Scientist: A helical surface that mixes greasy side chains with charged ones poses a problem: a binder must cover the former without stranding the latter away from water. Our target is a DUF4351 domain-containing protein from Cyanophyceae, and the binder is a nanobody, numbered sequentially rather than by an antibody scheme.

The target: MGGVIDMEEAPMYQEIMKRGKLEIIFRQINRRFGVISPELESQIQELSNQQLDALVDVFLDFSQASDLVNWMANQE

The starting nanobody: QVQLVETGGGLVQAGGSLRLSCAASGNISIIDVMGWFRQAPGKQRELVAAIWNSGSTLYADSVKGRFTISRDNTKGSVYLQMNSLKPEDTAVYYCAAFVFGLGRDVTDYWGRGTQVTVSS

This is the structural model for those sequences.
Amino acid sequence: MGGVIDMEEAPMYQEIMKRGKLEIIFRQINRRFGVISPELESQIQELSNQQLDALVDVFLDFSQASDLVNWMANQE
Amino acid sequence: QVQLVETGGGLVQAGGSLRLSCAASGNISIIDVMGWFRQAPGKQRELVAAIWNSGSTLYADSVKGRFTISRDNTKGSVYLQMNSLKPEDTAVYYCAAFVFGLGRDVTDYWGRGTQVTVSS
């Protein structure tokens, strides 16, 4: 390619990133904590890309499902 | 590594159809999302359509109802059926694949592109 493509400026690129991160996070939630409530699931799906990045950064440090619930309660 | 090769581009009259194919090779088992982007001269590259391993899809508003993305899981191939083509669909079409890790990092792979030209 003749130049660098700035992926961060493409509006729909961000949607791909968000949906990809959500699929990974839900897979890890299900693996570690089992089925979560539909309300919690919906709240996670509504996180912004910035909030999803923050969740990704800390998720592996959670020891139990209540850590996730508490983290979500501190988000806007 | 993943390599992507596009085929099926060309010249077509407005109202016509084309089918693009993208063959993935290499370590294709790690790919989470495949899709098509396009770039017209003087414009930014934009998403056309994407398909996840789950079968879930996403389309740009400008192509909804006219374009269909699909894939053949056995061959690691993704396809874009383009119907009711318009001159504004003229662009280089790029196949892309995305690999997500647990961190913030995402690895993206791109094909070289295939030209689609729609004449009136």
């Amino acid at each position: 390619m003749g130049g660098v493509i700035d992926m961060e400026e493409a509006p729909m690129y961000q949607e791909i990133m968000k949906r990809g991160k959500l699929e990974i996070i839900f897979r890890q939630i299900n693996r570690r904590f089992g089925v979560i409530s539909p309300e919690l699931e919906s709240q996670i799906q509504e996180l912004s890309n910035q909030q999803l990045d923050a969740l990704v950064d800390v998720f592996l440090d959670f020891s139990q499902a209540s850590d996730l619930v508490n983290w979500m309660a501190n988000q806007e | 590594q993943v390599q992507l090769v596009e085929t099926g581009g060309g010249l077509v009259q407005a109202g016509g159809s084309l089918r693009l194919s993208c063959a993935a090779s290499g370590n294709i088992s790690i790919i989470d999302v495949m899709g098509w982007f396009r770039q017209a001269p003087g414009k930014q590259r934009e998403l056309v359509a994407a398909i996840w391993n789950s079968g879930s899809t996403l389309y740009a508003d400008s192509v909804k109802g006219r374009f269909t993305i699909s894939r053949d899981n056995t061959k690691g191939s993704v396809y874009l059926q383009m119907n009711s083509l318009k001159p504004e669909d003229t662009a280089v079409y790029y196949c892309a694949a995305f690999v997500f890790g647990l961190g913030r990092d995402v690895t993206d792979y791109w094909g070289r592109g295939t030209q689609v030209t729609v004449s009136s």

Colleague: Every structure and binding effect we discuss is computed, and none is measured.

Scientist: Would the nanobody mutant F98I+F100E, in CDR3, outcompete the starting design?

Colleague: The start has no reliable pose, so its residues have no assignable contacts. Plausibly the mutant would lose, going by the predictions. It gives up two aromatic rings and also fails to settle on the target, leaving the cause unclear.

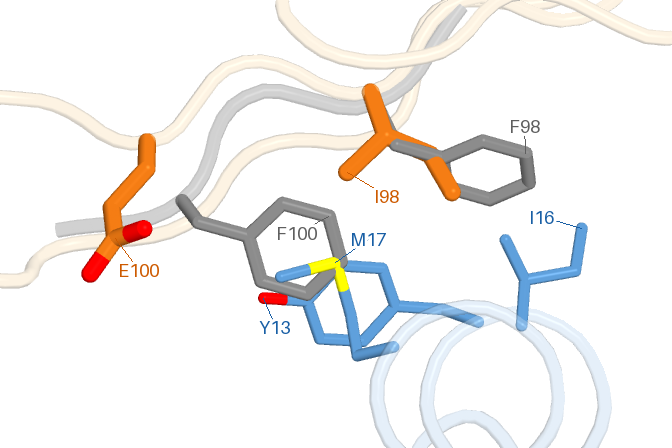
F98I+F100E near target Y13, I16 and M17, with the old binder laid onto the new pose, old side chains gray, new ones orange and target residues blue. Here and below, any dashes link polar atoms that lie close in one sampled model; the text counts only contacts that most of the models share.

Scientist: Is binding better after F98E+V99L+R104A+T107P, again in CDR3?

Colleague: No, it's predicted to be worse. The loop becomes more negative and gains a restrictive proline, but without a dependable pose I can't blame either change.

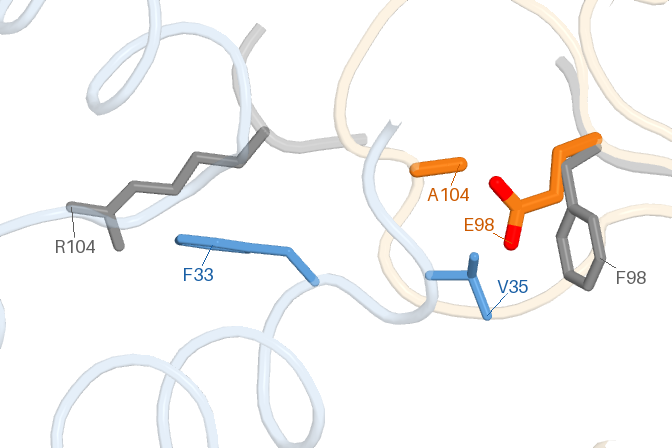
R104A+F98E with target F33 and V35, the old binder laid onto the new pose.

Scientist: Rate W52D+F98M, which replaces aromatics in CDR2 and CDR3: helps, hurts, or neutral?

Colleague: Hurts, in the model. An acid and a flexible methionine leave the placement uncertain, so contacts offer no explanation.

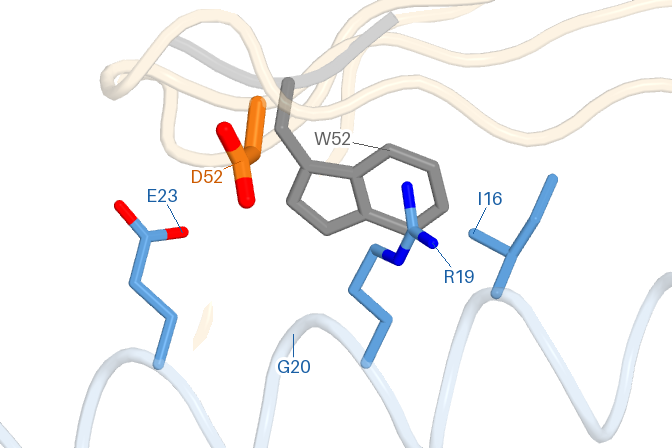
W52D with target I16, R19, G20 and E23.

Scientist: Is the interaction likely to be reinforced by V33S+T57I+F98P, one replacement in each CDR?

Colleague: No, it's expected to be undermined. Proline could distort the base of CDR3, though that is a guess, since this mutant has no clear pose either.

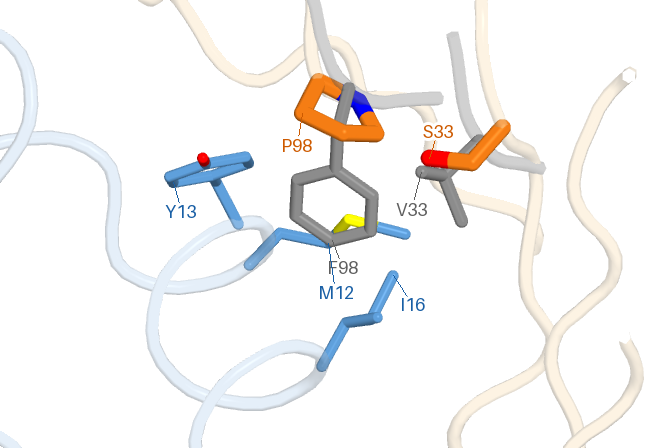
F98P+V33S with target M12, Y13 and I16, the old binder laid onto the new pose.

Scientist: Would A50W+T57D+F98V+F100L outcompete the start?

Colleague: No, it's predicted to lose. It adds bulk and charge to CDR2 and trims CDR3, with no trustworthy placement to interpret. The start remains the best design so far.

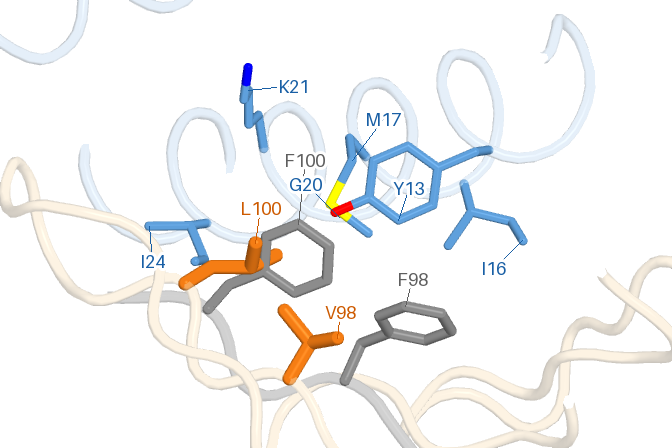
F100L+F98V with target Y13, I16, M17, G20, K21 and I24.

Scientist: Is binding better after W52T alone, in CDR2?

Colleague: Yes, predicted binding is far better, and this becomes the best design so far. A well-defined pose appears, with binder T52 resting against target E23 and hydrogen bonding to it. Probably threonine fits where tryptophan is too bulky. Its hydroxyl also suits a carboxylate, which the earlier aspartate might repel.

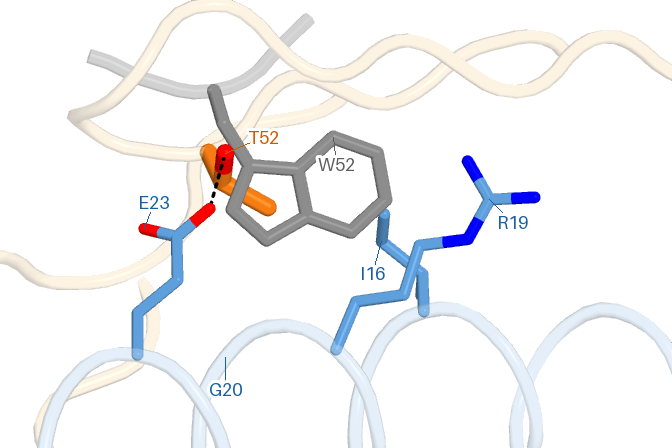
W52T with target I16, R19, G20 and E23.

Scientist: On that background, does F98I+F100D+R104E help, hurt, or do neither?

Colleague: Binder F98 lies against target Y13 and M17, and binder F100 covers target M17, G20, K21 and I24. Binder R104 meets target D53 and forms a salt bridge with target D57. The replacements are predicted to hurt badly, and the pose becomes uncertain. Likely they strip hydrophobic cover while bringing acids toward an acidic patch.

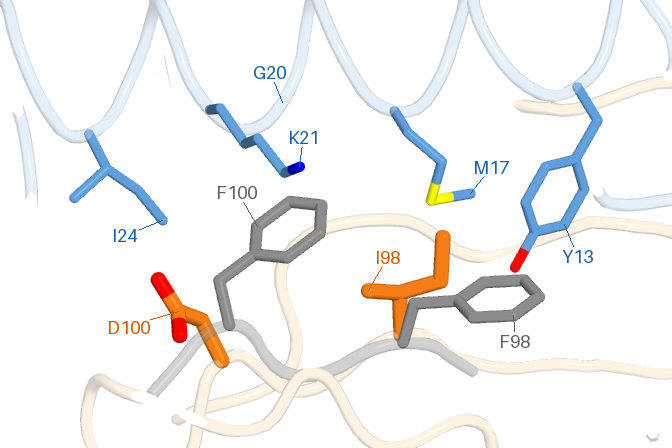
F98I+F100D with target Y13, M17, G20, K21 and I24, the mutant laid onto the earlier design's pose.

Scientist: Is T52W+N53D+G103P likely to reinforce the interaction?

Colleague: Binder T52 bonds to target E23, which binder N53 grazes, while binder G103 brushes target V56. No, the modelled interaction is severely undermined, with no reliable pose left. I suspect the returning tryptophan, though this mutant can't separate the three replacements.

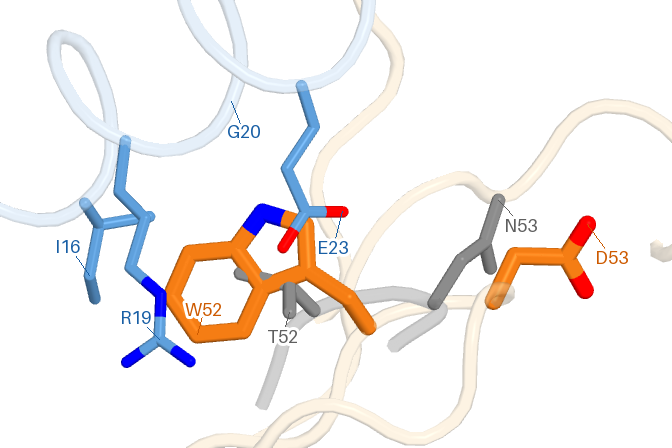
T52W+N53D with target I16, R19, G20 and E23.

Scientist: Would N53Y+T57I+L58Y+Y59A, all in CDR2, outcompete the best design so far?

Colleague: Binder N53 and Y59 only skim target E23 and M12, respectively. Binder T57 has a backbone hydrogen bond to target R19, and binder L58 sits on target M12, E15 and I16. No, the predictions suggest it would lose. Binder Y58 additionally reaches target R19, but binder S56 and I57 no longer bond to that arginine, and binder F37 leaves target Y13. The extra packing probably can't repay those losses.

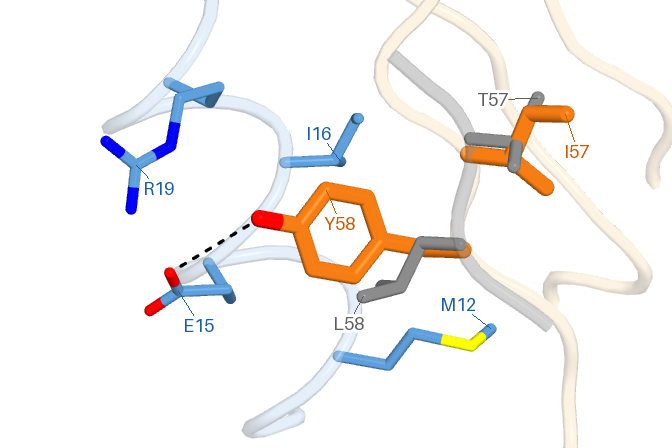
L58Y+T57I with target M12, E15, I16 and R19.

Scientist: Is binding better after D32T+S54R, or not?

Colleague: Binder D32, in CDR1, touches target I24, and binder S54 hydrogen bonds to target E23 through both backbone and side chain. Predicted binding is worse. Binder T32 contacts target G20 and E23 instead. Binder R54 keeps the backbone bond, lies along target E23 and F26, and pairs with target E41. Perhaps that salt bridge is worth less than what goes, including the serine's hydroxyl bond and binder F37's contact with target Y13.

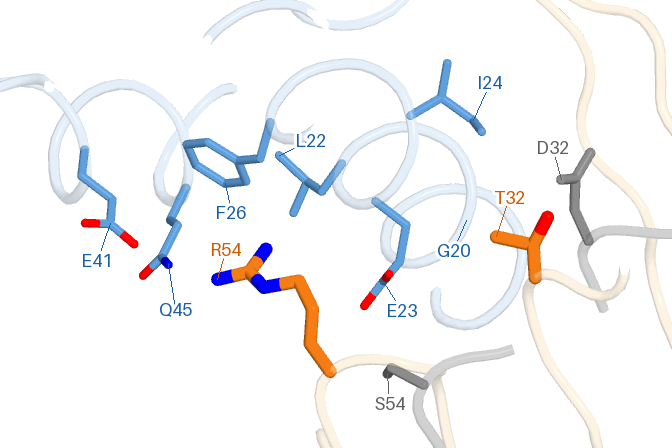
S54R+D32T with target G20, E23, I24, F26 and E41.

Scientist: How would you rate V33L+F100P+R104P?

Colleague: Binder V33 lightly touches target I16, M17 and G20. Binder F100 covers the target helix from M17 to I24, and binder R104 engages target D53 and D57. It hurts greatly, by prediction, and the nanobody has no settled position. The prolines remove a ring and a charge, and may also bend CDR3 out of shape.

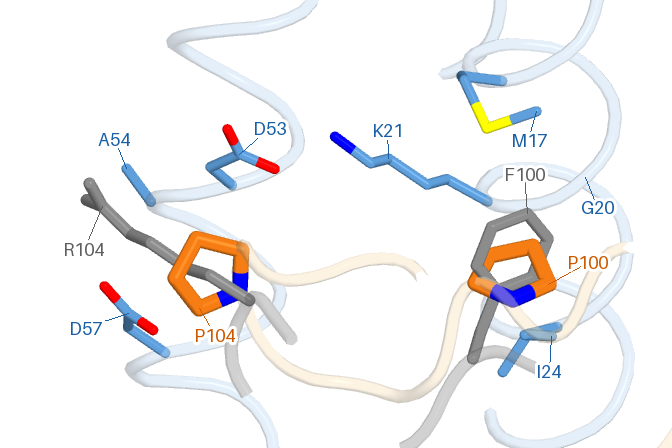
F100P+R104P with target M17, G20, K21, I24, D53 and D57.

Scientist: Is the interaction likely to be reinforced by L102Q+R104K?

Colleague: Binder L102 has no lasting contact, while binder R104 holds its salt bridge to target D57. Yes, it's predicted to be reinforced, and both replacements carry forward. Binder Q102 just reaches target D57, binder K104 grazes target K21 and D53, and the backbone of binder G103 gains a hydrogen bond to target D57. That bond, or shedding an idle greasy side chain, may outweigh the lost salt bridge.

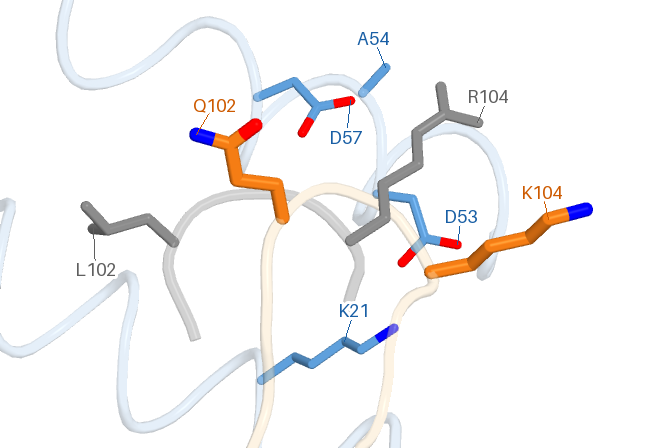
R104K+L102Q with target K21, D53, A54 and D57.

Scientist: Would D32Y+Y59V+G103P outcompete that design?

Colleague: Binder D32 touches target I24, binder Y59 skims target M12, and binder G103 makes that new backbone bond. Yes, plausibly it would, according to the model, making it the best design so far. The pose shifts, and binder Y32 spreads over target M17, G20, K21 and I24. Binder V33 and T52 gain packing on the same helix, and the backbone of binder N53 bonds to target E23. Binder V59 and P103 make no stable contact, and binder F37, L47 and T57 each lose an interaction. The tyrosine's broad cover is a plausible cause, but it isn't tested alone.

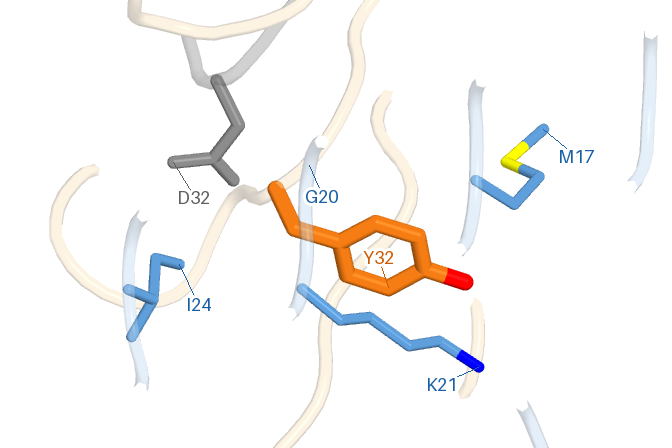
D32Y with target M17, G20, K21 and I24.

Scientist: Is binding better after F100R?

Colleague: Binder F100 now nestles among target K21, I24, I25, L52 and V56. No, it's computed to be worse. Binder R100 keeps only target I24. As the pose moves, binder F37 and L47 regain packing, but binder N53 loses its bond. Here arginine seems to abandon a largely hydrophobic patch without finding a partner for its charge.

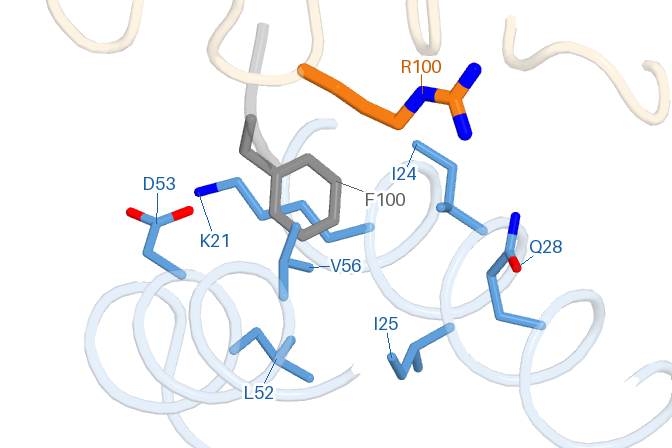
F100R with target K21, I24, I25, L52, D53 and V56.

Scientist: Rate T52W by itself: helps, hurts, or neutral?

Colleague: Binder T52 fits against target I16, R19 and G20 and bonds to target E23. It's predicted to hurt severely, and no dependable pose survives. This isolates position 52, where there is apparently too little room for tryptophan against the helix.

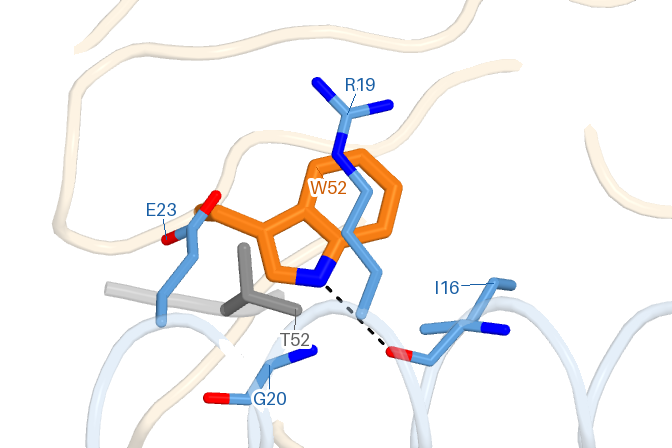
T52W with target I16, R19, G20 and E23.

Scientist: Is L58V+V59I+G101R likely to reinforce the interaction?

Colleague: Binder L58 rests on target M12, Y13 and I16, binder V59 has no steady partner, and binder G101 brushes target V56. No, predicted binding is left about as it is, so these aren't kept. Binder V58 retains target M12 and I16, binder I59 grazes target M12, and binder R101 forms a salt bridge with target D57. The shifted pose also restores contacts at binder F37, L47 and T57. The contacts don't explain why these gains bring no benefit.

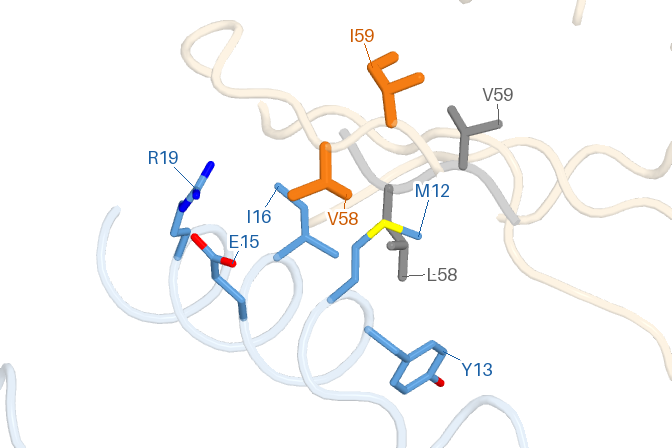
L58V+V59I with target M12, Y13, E15, I16 and R19.

Scientist: Would I30S+L58V+F100R+T107A outcompete the best design so far?

Colleague: Binder I30 scarcely reaches target I24, and binder T107 has no regular contact. Binder L58 still covers target M12, Y13 and I16, and binder F100 occupies the patch around target I24 and V56. Yes, it's predicted to win, and all four replacements are kept. The pose shifts, and binder R100 lies against target I24 and V56, forms salt bridges with target D53 and D57, and bonds to the backbone of target D53.

Binder V58 holds target M12 and I16, while binder S30 and A107 touch nothing consistently. Binder F37 and L47 regain packing, and binder D61 moves away from the like charge of target E8, though binder N53 loses its bond. Since F100R alone fares worse, arginine probably pays only when its surroundings let it reach the acids. Which companion replacement allows that is unresolved.

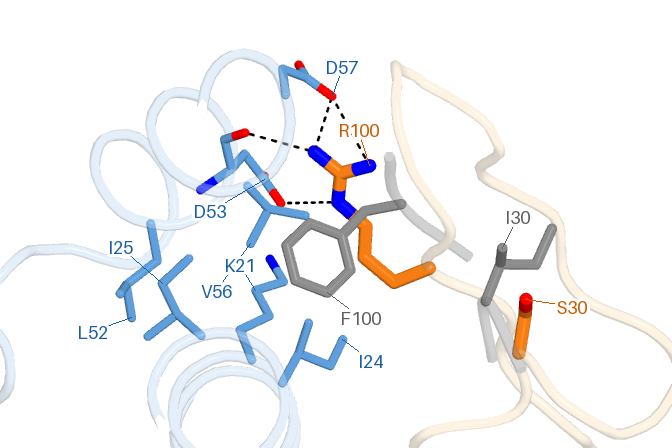
F100R+I30S with target K21, I24, D53, V56 and D57.

Scientist: Which design is best overall?

Colleague: That one, which is predicted to bind far better than the start and has a confidently modelled interface. It carries I30S+D32Y+W52T+L58V+Y59V+F100R+L102Q+G103P+R104K+T107A.

Its sequence: QVQLVETGGGLVQAGGSLRLSCAASGNISSIYVMGWFRQAPGKQRELVAAITNSGSTVVADSVKGRFTISRDNTKGSVYLQMNSLKPEDTAVYYCAAFVRGQPKDVADYWGRGTQVTVSS

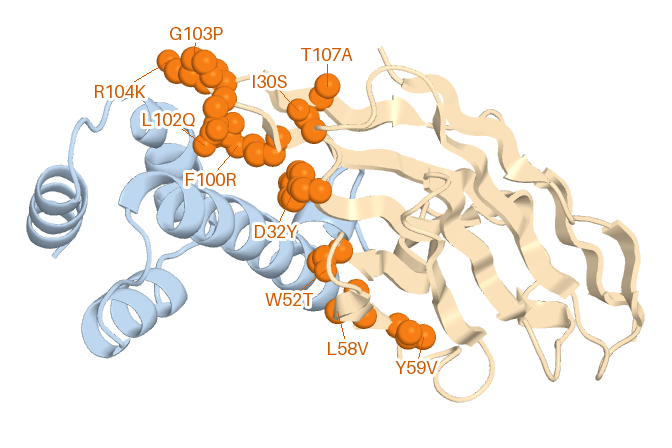
The whole final complex, with the target pale blue, the binder pale orange and side chains that differ from the start as orange spheres.

Scientist: So what does this target want from a binder?

Colleague: The predictions most clearly favor threonine at binder position 52, small enough to approach target G20 and able to hydrogen bond to target E23. Around it they favor small polar residues: binder S54 also bonds to target E23, while binder S56 and the backbone of T57 hold target R19.

They also favor hydrophobic cover along target M7, M12, Y13, I16, M17 and I24. The binder supplies this with aromatics at 32 and 98, compact side chains at 33, 50 and 58, and framework residues F37, L47, A60 and W110. Near target D53 and D57, they favor a polar, positive CDR3, with binder R100 pairing with both acids, Q102 bonding to the backbone of target V56, and the backbone of binder K104 bonding to target D57.

What they disfavor is tryptophan at binder position 52, and arginine at 100 when it can't reach an acid. More tentatively, since those replacements come in groups, they argue against adding acids to CDR3, replacing binder F98, putting prolines at 100 and 104, or trading CDR2's hydrogen bonds for bulk.